The binder covers a patch on the YopX protein domain-containing protein where the N-terminal segment, neighbouring strands, a long loop and a short helix come together. Much of this surface is hydrophobic or aromatic, with polar groups interspersed.

Target sequence: MATMIKFRAWENKNKTYLYNVQCAYDTLGGFVKYDDGEDADYEESCFGDFLDNKRYDVEQFTGLKDVNGNDIYVGDILKTKAGLIQIVDQGILAIDREDIISGFYANNLSDDKPHTFSYDDEIIGNVHANPELLEADK

The binder is an 87-residue helical minibinder that meets the target mainly through helices 2 and 4.

Starting sequence: SDYLDKAAVERIKNILKKGKADQYELAILFSYAQYYYYLLRKAYYGEIELTKEEKELIKELLEAIKELFKKQGYEEQFEELMEKLKQ

Predicted structure:
Amino acid sequence: MATMIKFRAWENKNKTYLYNVQCAYDTLGGFVKYDDGEDADYEESCFGDFLDNKRYDVEQFTGLKDVNGNDIYVGDILKTKAGLIQIVDQGILAIDREDIISGFYANNLSDDKPHTFSYDDEIIGNVHANPELLEADK
Amino acid sequence: SDYLDKAAVERIKNILKKGKADQYELAILFSYAQYYYYLLRKAYYGEIELTKEEKELIKELLEAIKELFKKQGYEEQFEELMEKLKQ
Repeated sequence: MATMIKFRAWENKNKTYLYNVQCAYDTLGGFVKYDDGEDADYEESCFGDFLDNKRYDVEQFTGLKDVNGNDIYVGDILKTKAGLIQIVDQGILAIDREDIISGFYANNLSDDKPHTFSYDDEIIGNVHANPELLEADK
Repeated sequence: SDYLDKAAVERIKNILKKGKADQYELAILFSYAQYYYYLLRKAYYGEIELTKEEKELIKELLEAIKELFKKQGYEEQFEELMEKLKQ
């Protein structure tokens, strides 16, 4: 089954997230939301405008939920049951000569090594709103 | 008229020509489908005027976009998203 098409965008001037930006359309309100569920204000005409504008960091939904049932996006910071701090990222990685990771992964902050997701991972923040979390595990 | 931006149409055609799209490209296509559906609706109610050529191109692009979503297993999500526009 294909992963649902879903994105959020970090708006770097107002320092807030807009959710469901794949449904952005400037003449139809009520689809794009702030984190608190209120209708978001934006001037972009469509999803492509969010991608083309450096004002936004567009982050894809991974298709996975954390231990609390919250959607995990690229840019989220996870804490494992063992206490490891990990950053959700996306890409194609060559880990060893014969191993390739393609798609979403959780990059371990302390050693910069990619990991798969665990069912008991917990979202504790994201790289934009919670940069202090990245310093705590240095 | 600015309704069918040439660069946007080319972007759509380039994605469609590849025969498959990643989720970023699918979201781009869906955004244009929403806009094109809106234009057809406004033209039907007389709020804007579209030429015959514009209407035909819009309908062609919408059908091609729908077929790509269907081919890649997103028909249900596409239909659900488009239903929200009918309000």

All the structures here, and all the effects on binding read from them, are computed rather than measured.

The first design carries A27→I, in helix 2, where the alanine rests against target F7 and F47. The mutation is predicted to be unfavorable for binding. No reliable bound arrangement emerges, possibly because a branched side chain cannot fit beside those rings. The starting design remains the current lead.

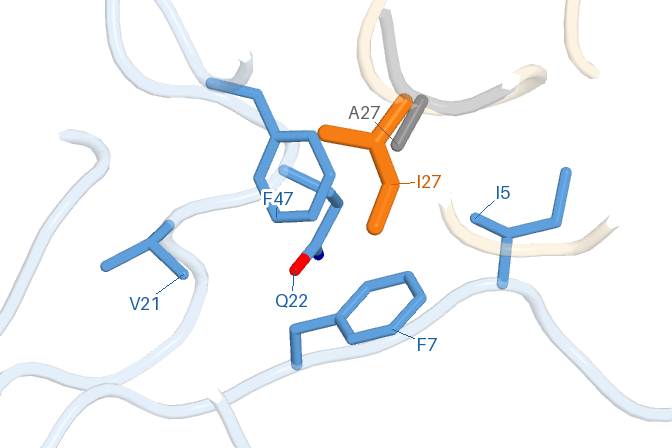
A27→I overlaid on the earlier pose near target F7 and F47, with the old side chain gray, the new one orange and target residues blue. Each close-up shows one of several predicted models, with close polar atoms joined by dashes; the text follows the consensus of the predictions, so the two can differ.

Further along helix 2, Y35→K replaces a tyrosine lying against target Y25. According to the structural model, this increases binding. The lysine forms a salt bridge with target D26, and binder L85 gains contact with target F31. Charge pairing probably offers more here than the ring did, and K35 is carried forward.

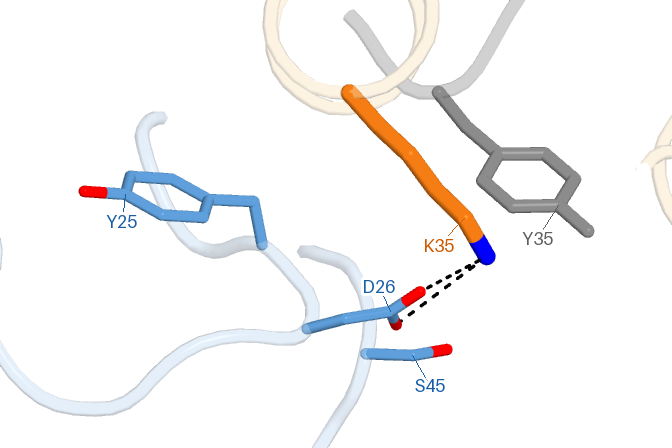
Y35→K beside target Y25, D26 and S45.

Y24→K, early in helix 2, replaces a tyrosine that touches target F7 and L51 and hydrogen-bonds to target Q90. Predicted binding goes down. Of those partners the lysine keeps only F7, and binder F30 also loses target Q22. Poorer coverage of the hydrophobic surface is the likely cost, so Y24 stays.

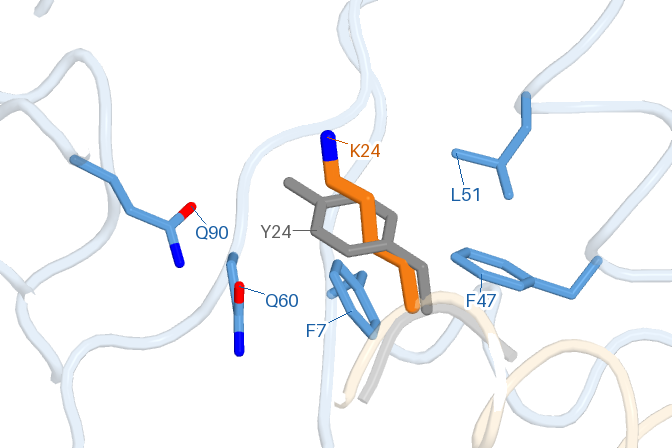
Y24→K with target F7, L51 and Q90.

F30→V shrinks a residue in the middle of helix 2 that lies across target Q22 and C23. This is predicted to be strongly unfavorable for binding. The binder can no longer be placed with confidence, which suggests that valine is too short to stand in for the ring against this loop.

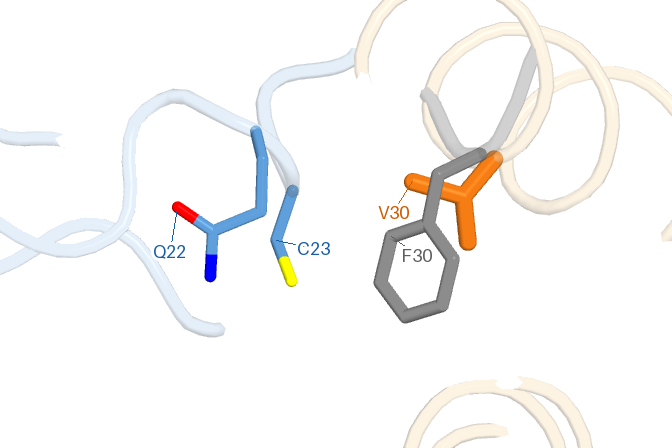
F30→V superimposed on the earlier pose, beside target Q22 and C23.

In helix 4, Y74→E puts an acid where the tyrosine contacts target A2 and I5. In the model, binding decreases sharply. There is no trustworthy complex to inspect, but holding a carboxylate against these nonpolar residues would plausibly carry a large desolvation cost.

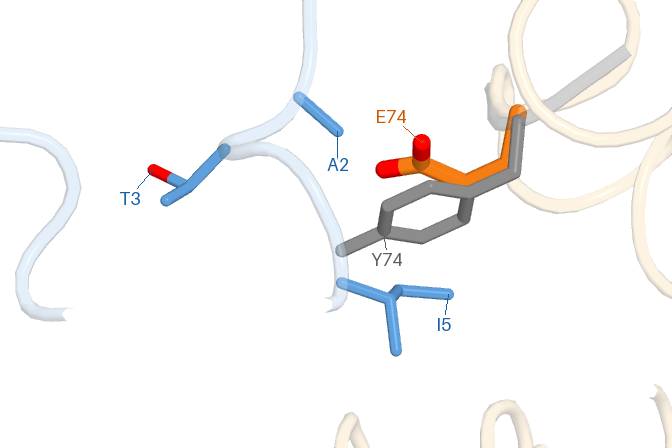
Y74→E overlaid on the earlier pose, with target A2, T3 and I5.

Q34→M changes a helix 2 glutamine that sits among target C23, Y25 and F31 and hydrogen-bonds to the C23 backbone. Computed binding goes up substantially. Methionine gives up the hydrogen bond but keeps the same neighbours, and binder L81 now reaches target C23. A flexible, nonpolar side chain seems to suit this sulfur- and aromatic-lined site better than an amide. M34 joins K35 in the current lead.

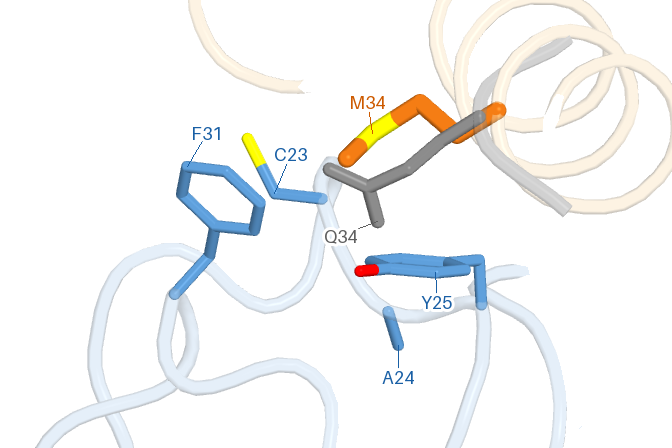
Q34→M among target C23, A24, Y25 and F31.

Y24→R revisits the tyrosine resting on target F7 and L51. The mutation is predicted to be roughly neutral for binding. Arginine retains both contacts and adds a hydrogen bond to the backbone of target V58. Unlike lysine it still reaches L51, so coverage may matter more here than charge. The current lead keeps its tyrosine.

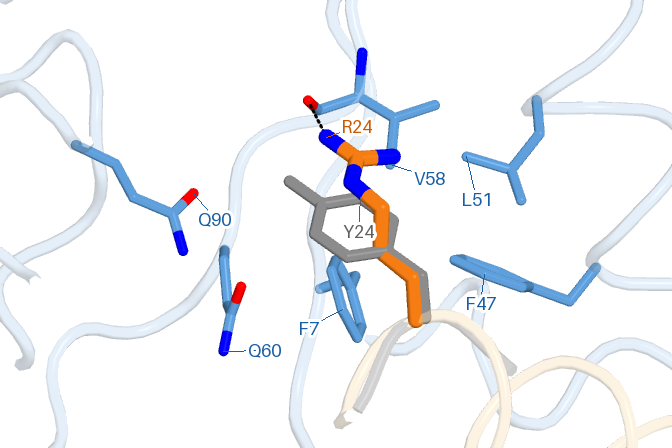
Y24→R with target F7, L51 and V58.

L26→E exchanges a helix 2 leucine that leans on target I5 for glutamate. According to the model, this greatly decreases binding. The prediction settles on no convincing complex. As at binder position 74, the likely problem is a charge placed against the target's isoleucine.

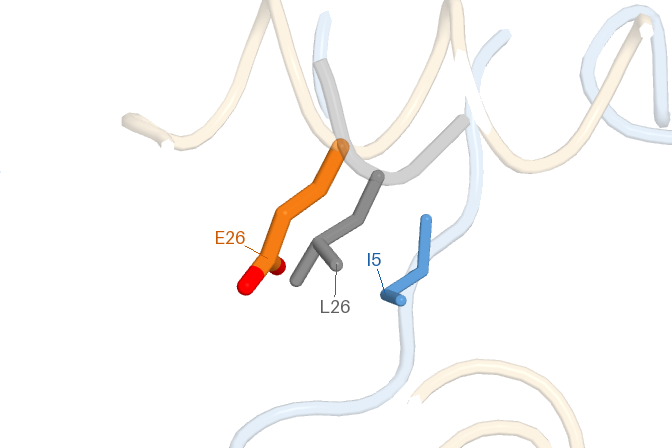
L26→E superimposed on the earlier pose, next to target I5.

M34→R replaces the methionine nestled among target C23, Y25 and F31. Predicted binding falls steeply. Arginine touches C23 and F31 and restores the hydrogen bond to the C23 backbone, but loses Y25. Binder K35, K84 and L85 also lose their respective contacts with target S45, F31 and Y25. Taken with the glutamine result, this suggests that nonpolar fit is worth more here than that hydrogen bond.

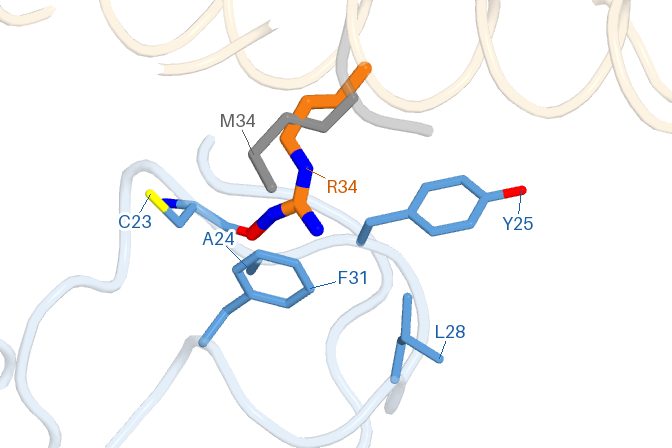
M34→R among target C23, Y25, L28 and F31.

In helix 4, L81→Q alters the leucine that touches target C23. The mutation is predicted to be favorable for binding. Glutamine touches the same residue, so the contacts do not explain the gain. Q81 is carried forward with M34 and K35.

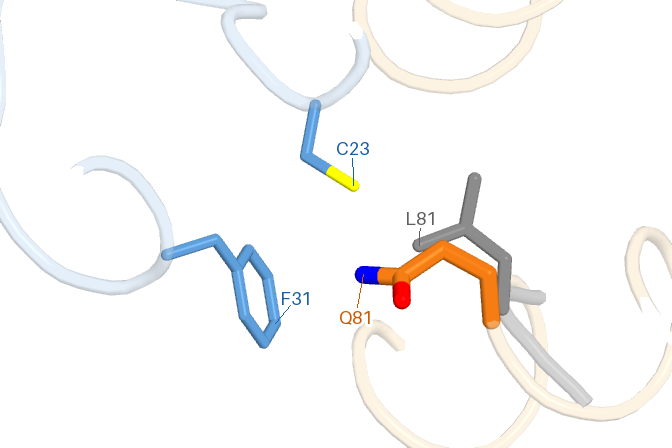
L81→Q beside target C23 and F31.

Y24→W enlarges the ring that lies on target F7 and L51. In the structural model, this leaves binding essentially unaffected. Tryptophan keeps both partners, extends to target V58 and Q60, and hydrogen-bonds to Q60. The extra reach apparently adds little once F7 and L51 are covered, and the current lead is unchanged.

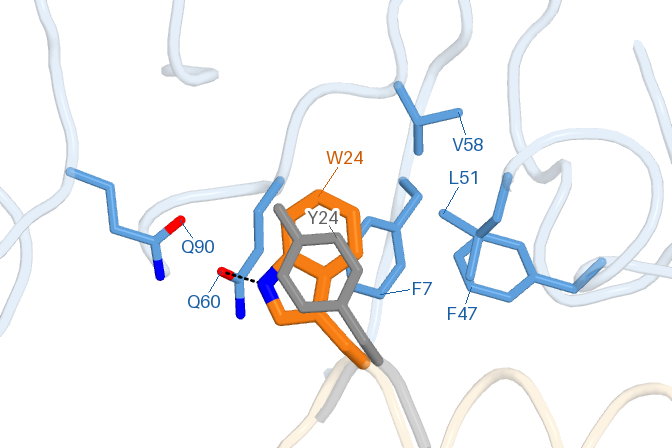
Y24→W with target F7, L51, V58 and Q60.

Y24→S keeps a hydroxyl at the same position but removes the ring that meets target F7 and L51. Expected binding drops a long way. Serine only grazes target F7, F47 and L51. The substitutions at this position are all consistent with a need for a side chain that spans F7 and L51.

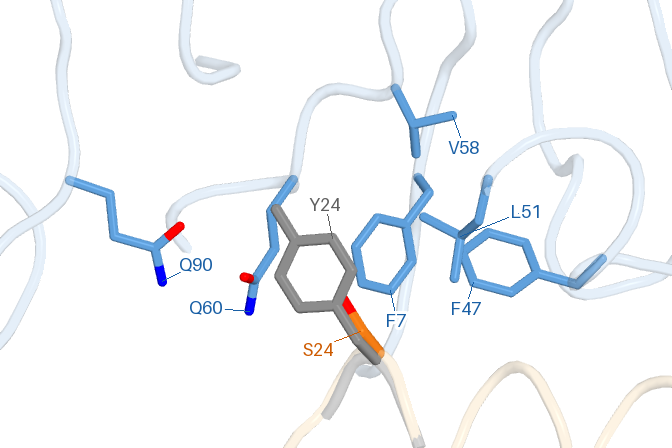
Y24→S near target F7, F47 and L51.

Next door, Q23→F replaces a glutamine that touches target I5 and hydrogen-bonds to target Q60 and the backbone of target T3. This is predicted to be unfavorable for binding. Phenylalanine lies against I5 and Q60, and binder Y24 gains contact with target F47, but the hydrogen bonds are gone. The added nonpolar contact presumably does not repay their loss.

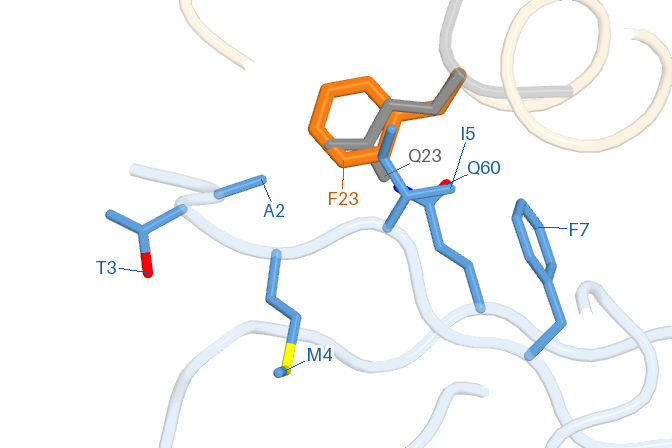
Q23→F with target T3, I5 and Q60.

A27→Y puts a large aromatic group where the alanine meets target F7 and F47. According to the model, binding decreases severely. No dependable docking is found. Isoleucine and tyrosine both fare worse than alanine, which suggests that helix 2 passes too close to the target here to admit bulk.

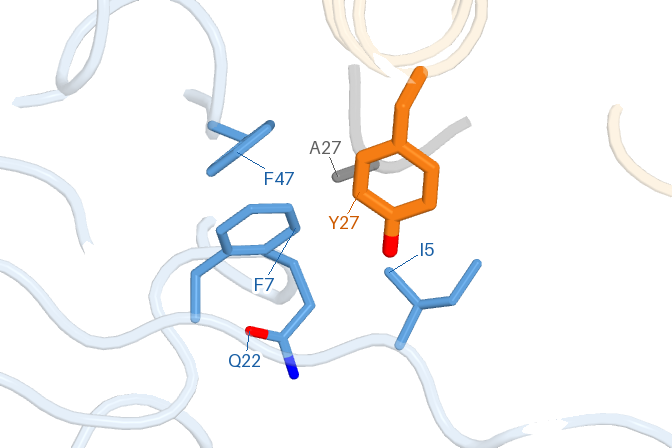
A27→Y with target I5, F7, Q22 and F47.

Q77→L changes a helix 4 glutamine that both rests on target I5 and hydrogen-bonds to its backbone. Modelled binding goes down. Leucine still touches I5 but cannot make the hydrogen bond, and binder Q23 loses its own contact with I5. The amide probably helps hold this stretch of the target against the binder.

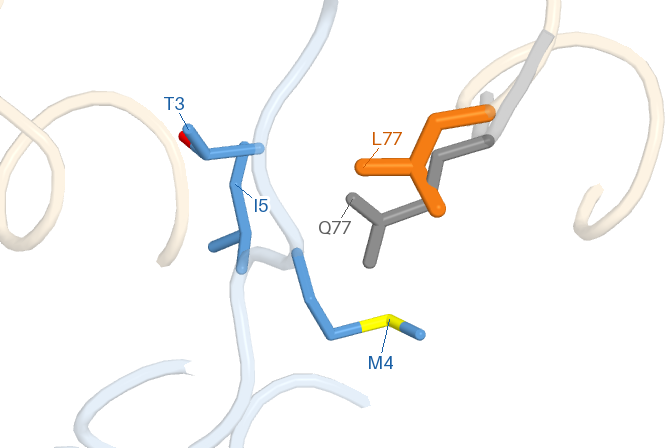
Q77→L beside target T3, M4 and I5.

Y74→V trims the side chain lying on target A2 and I5. The mutation is predicted to be about neutral for binding. Valine keeps only I5. Binder Q23 loses target I5 and trades its hydrogen bond to target Q60 for simple contact, while binder F30 loses target C23. Set against the glutamate result, this suggests that nonpolar contact matters more than size at position 74. The current lead retains Y74.

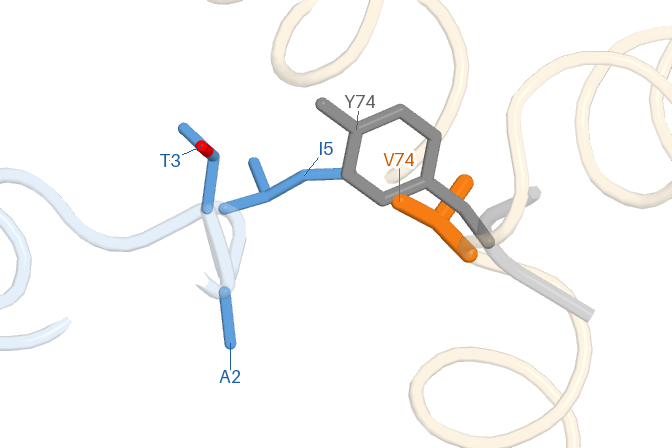
Y74→V beside target A2, T3 and I5.

I28→K introduces a charge in helix 2, where the isoleucine sits against target F47 and L51. In the model, binding decreases. Lysine touches target F47 and G48 but leaves L51. The salt bridge from binder R11 to target D52 disappears, as does the hydrogen bond from binder K35 to target S45. A compact hydrophobic residue likely fits this face of the target helix better.

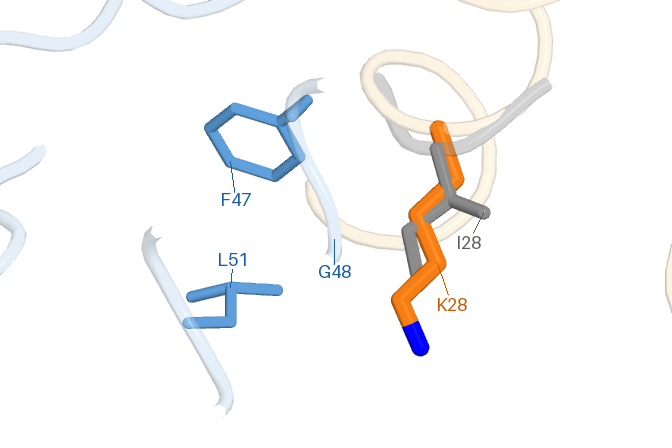
I28→K with target F47, G48 and L51.

The best design overall is Q34→M + Y35→K + L81→Q. It is predicted to bind far better than the starting design, and its interface is modelled with confidence.

Final sequence: SDYLDKAAVERIKNILKKGKADQYELAILFSYAMKYYYLLRKAYYGEIELTKEEKELIKELLEAIKELFKKQGYEEQFEEQMEKLKQ

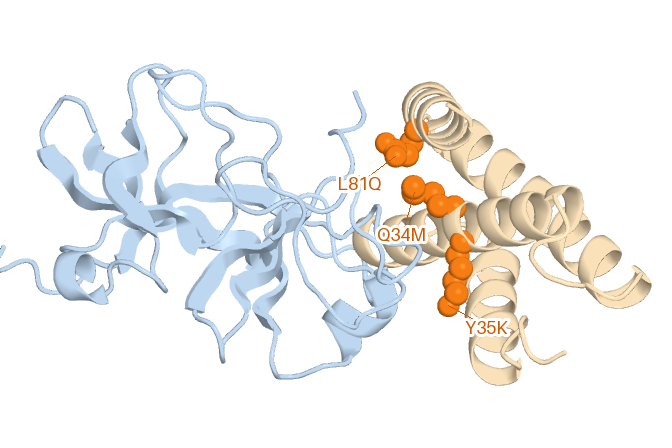
The final complex, with the target pale blue, the binder pale orange and the side chains that differ from the start as orange spheres.

Against this target, the predictions favor a closely fitted, largely nonpolar face on binder helix 2. That means a small alanine at 27 against target F7 and F47, isoleucine at 28, phenylalanine at 30, and methionine at 34 among target C23, Y25 and F31. Binder position 24 needs to cover both target F7 and L51, as tyrosine, tryptophan and arginine all do. Around target I5, the predictions favor nonpolar contact from binder positions 26 and 74, flanked by glutamines at 23 and 77 that hydrogen-bond to the target backbone.

Polar residues are also preferred at binder position 81, where glutamine outperforms leucine, and at 35, where lysine outperforms tyrosine. That lysine first pairs with target D26, but in the final model it lies on target Y25 and hydrogen-bonds to target S45, so its value may not depend on a single partner. The predictions argue against bulk at binder position 27, short side chains at 24 or 30, acids beside target I5, positive charges at 28 or 34, and hydrophobic replacements for the glutamines at 23 and 77.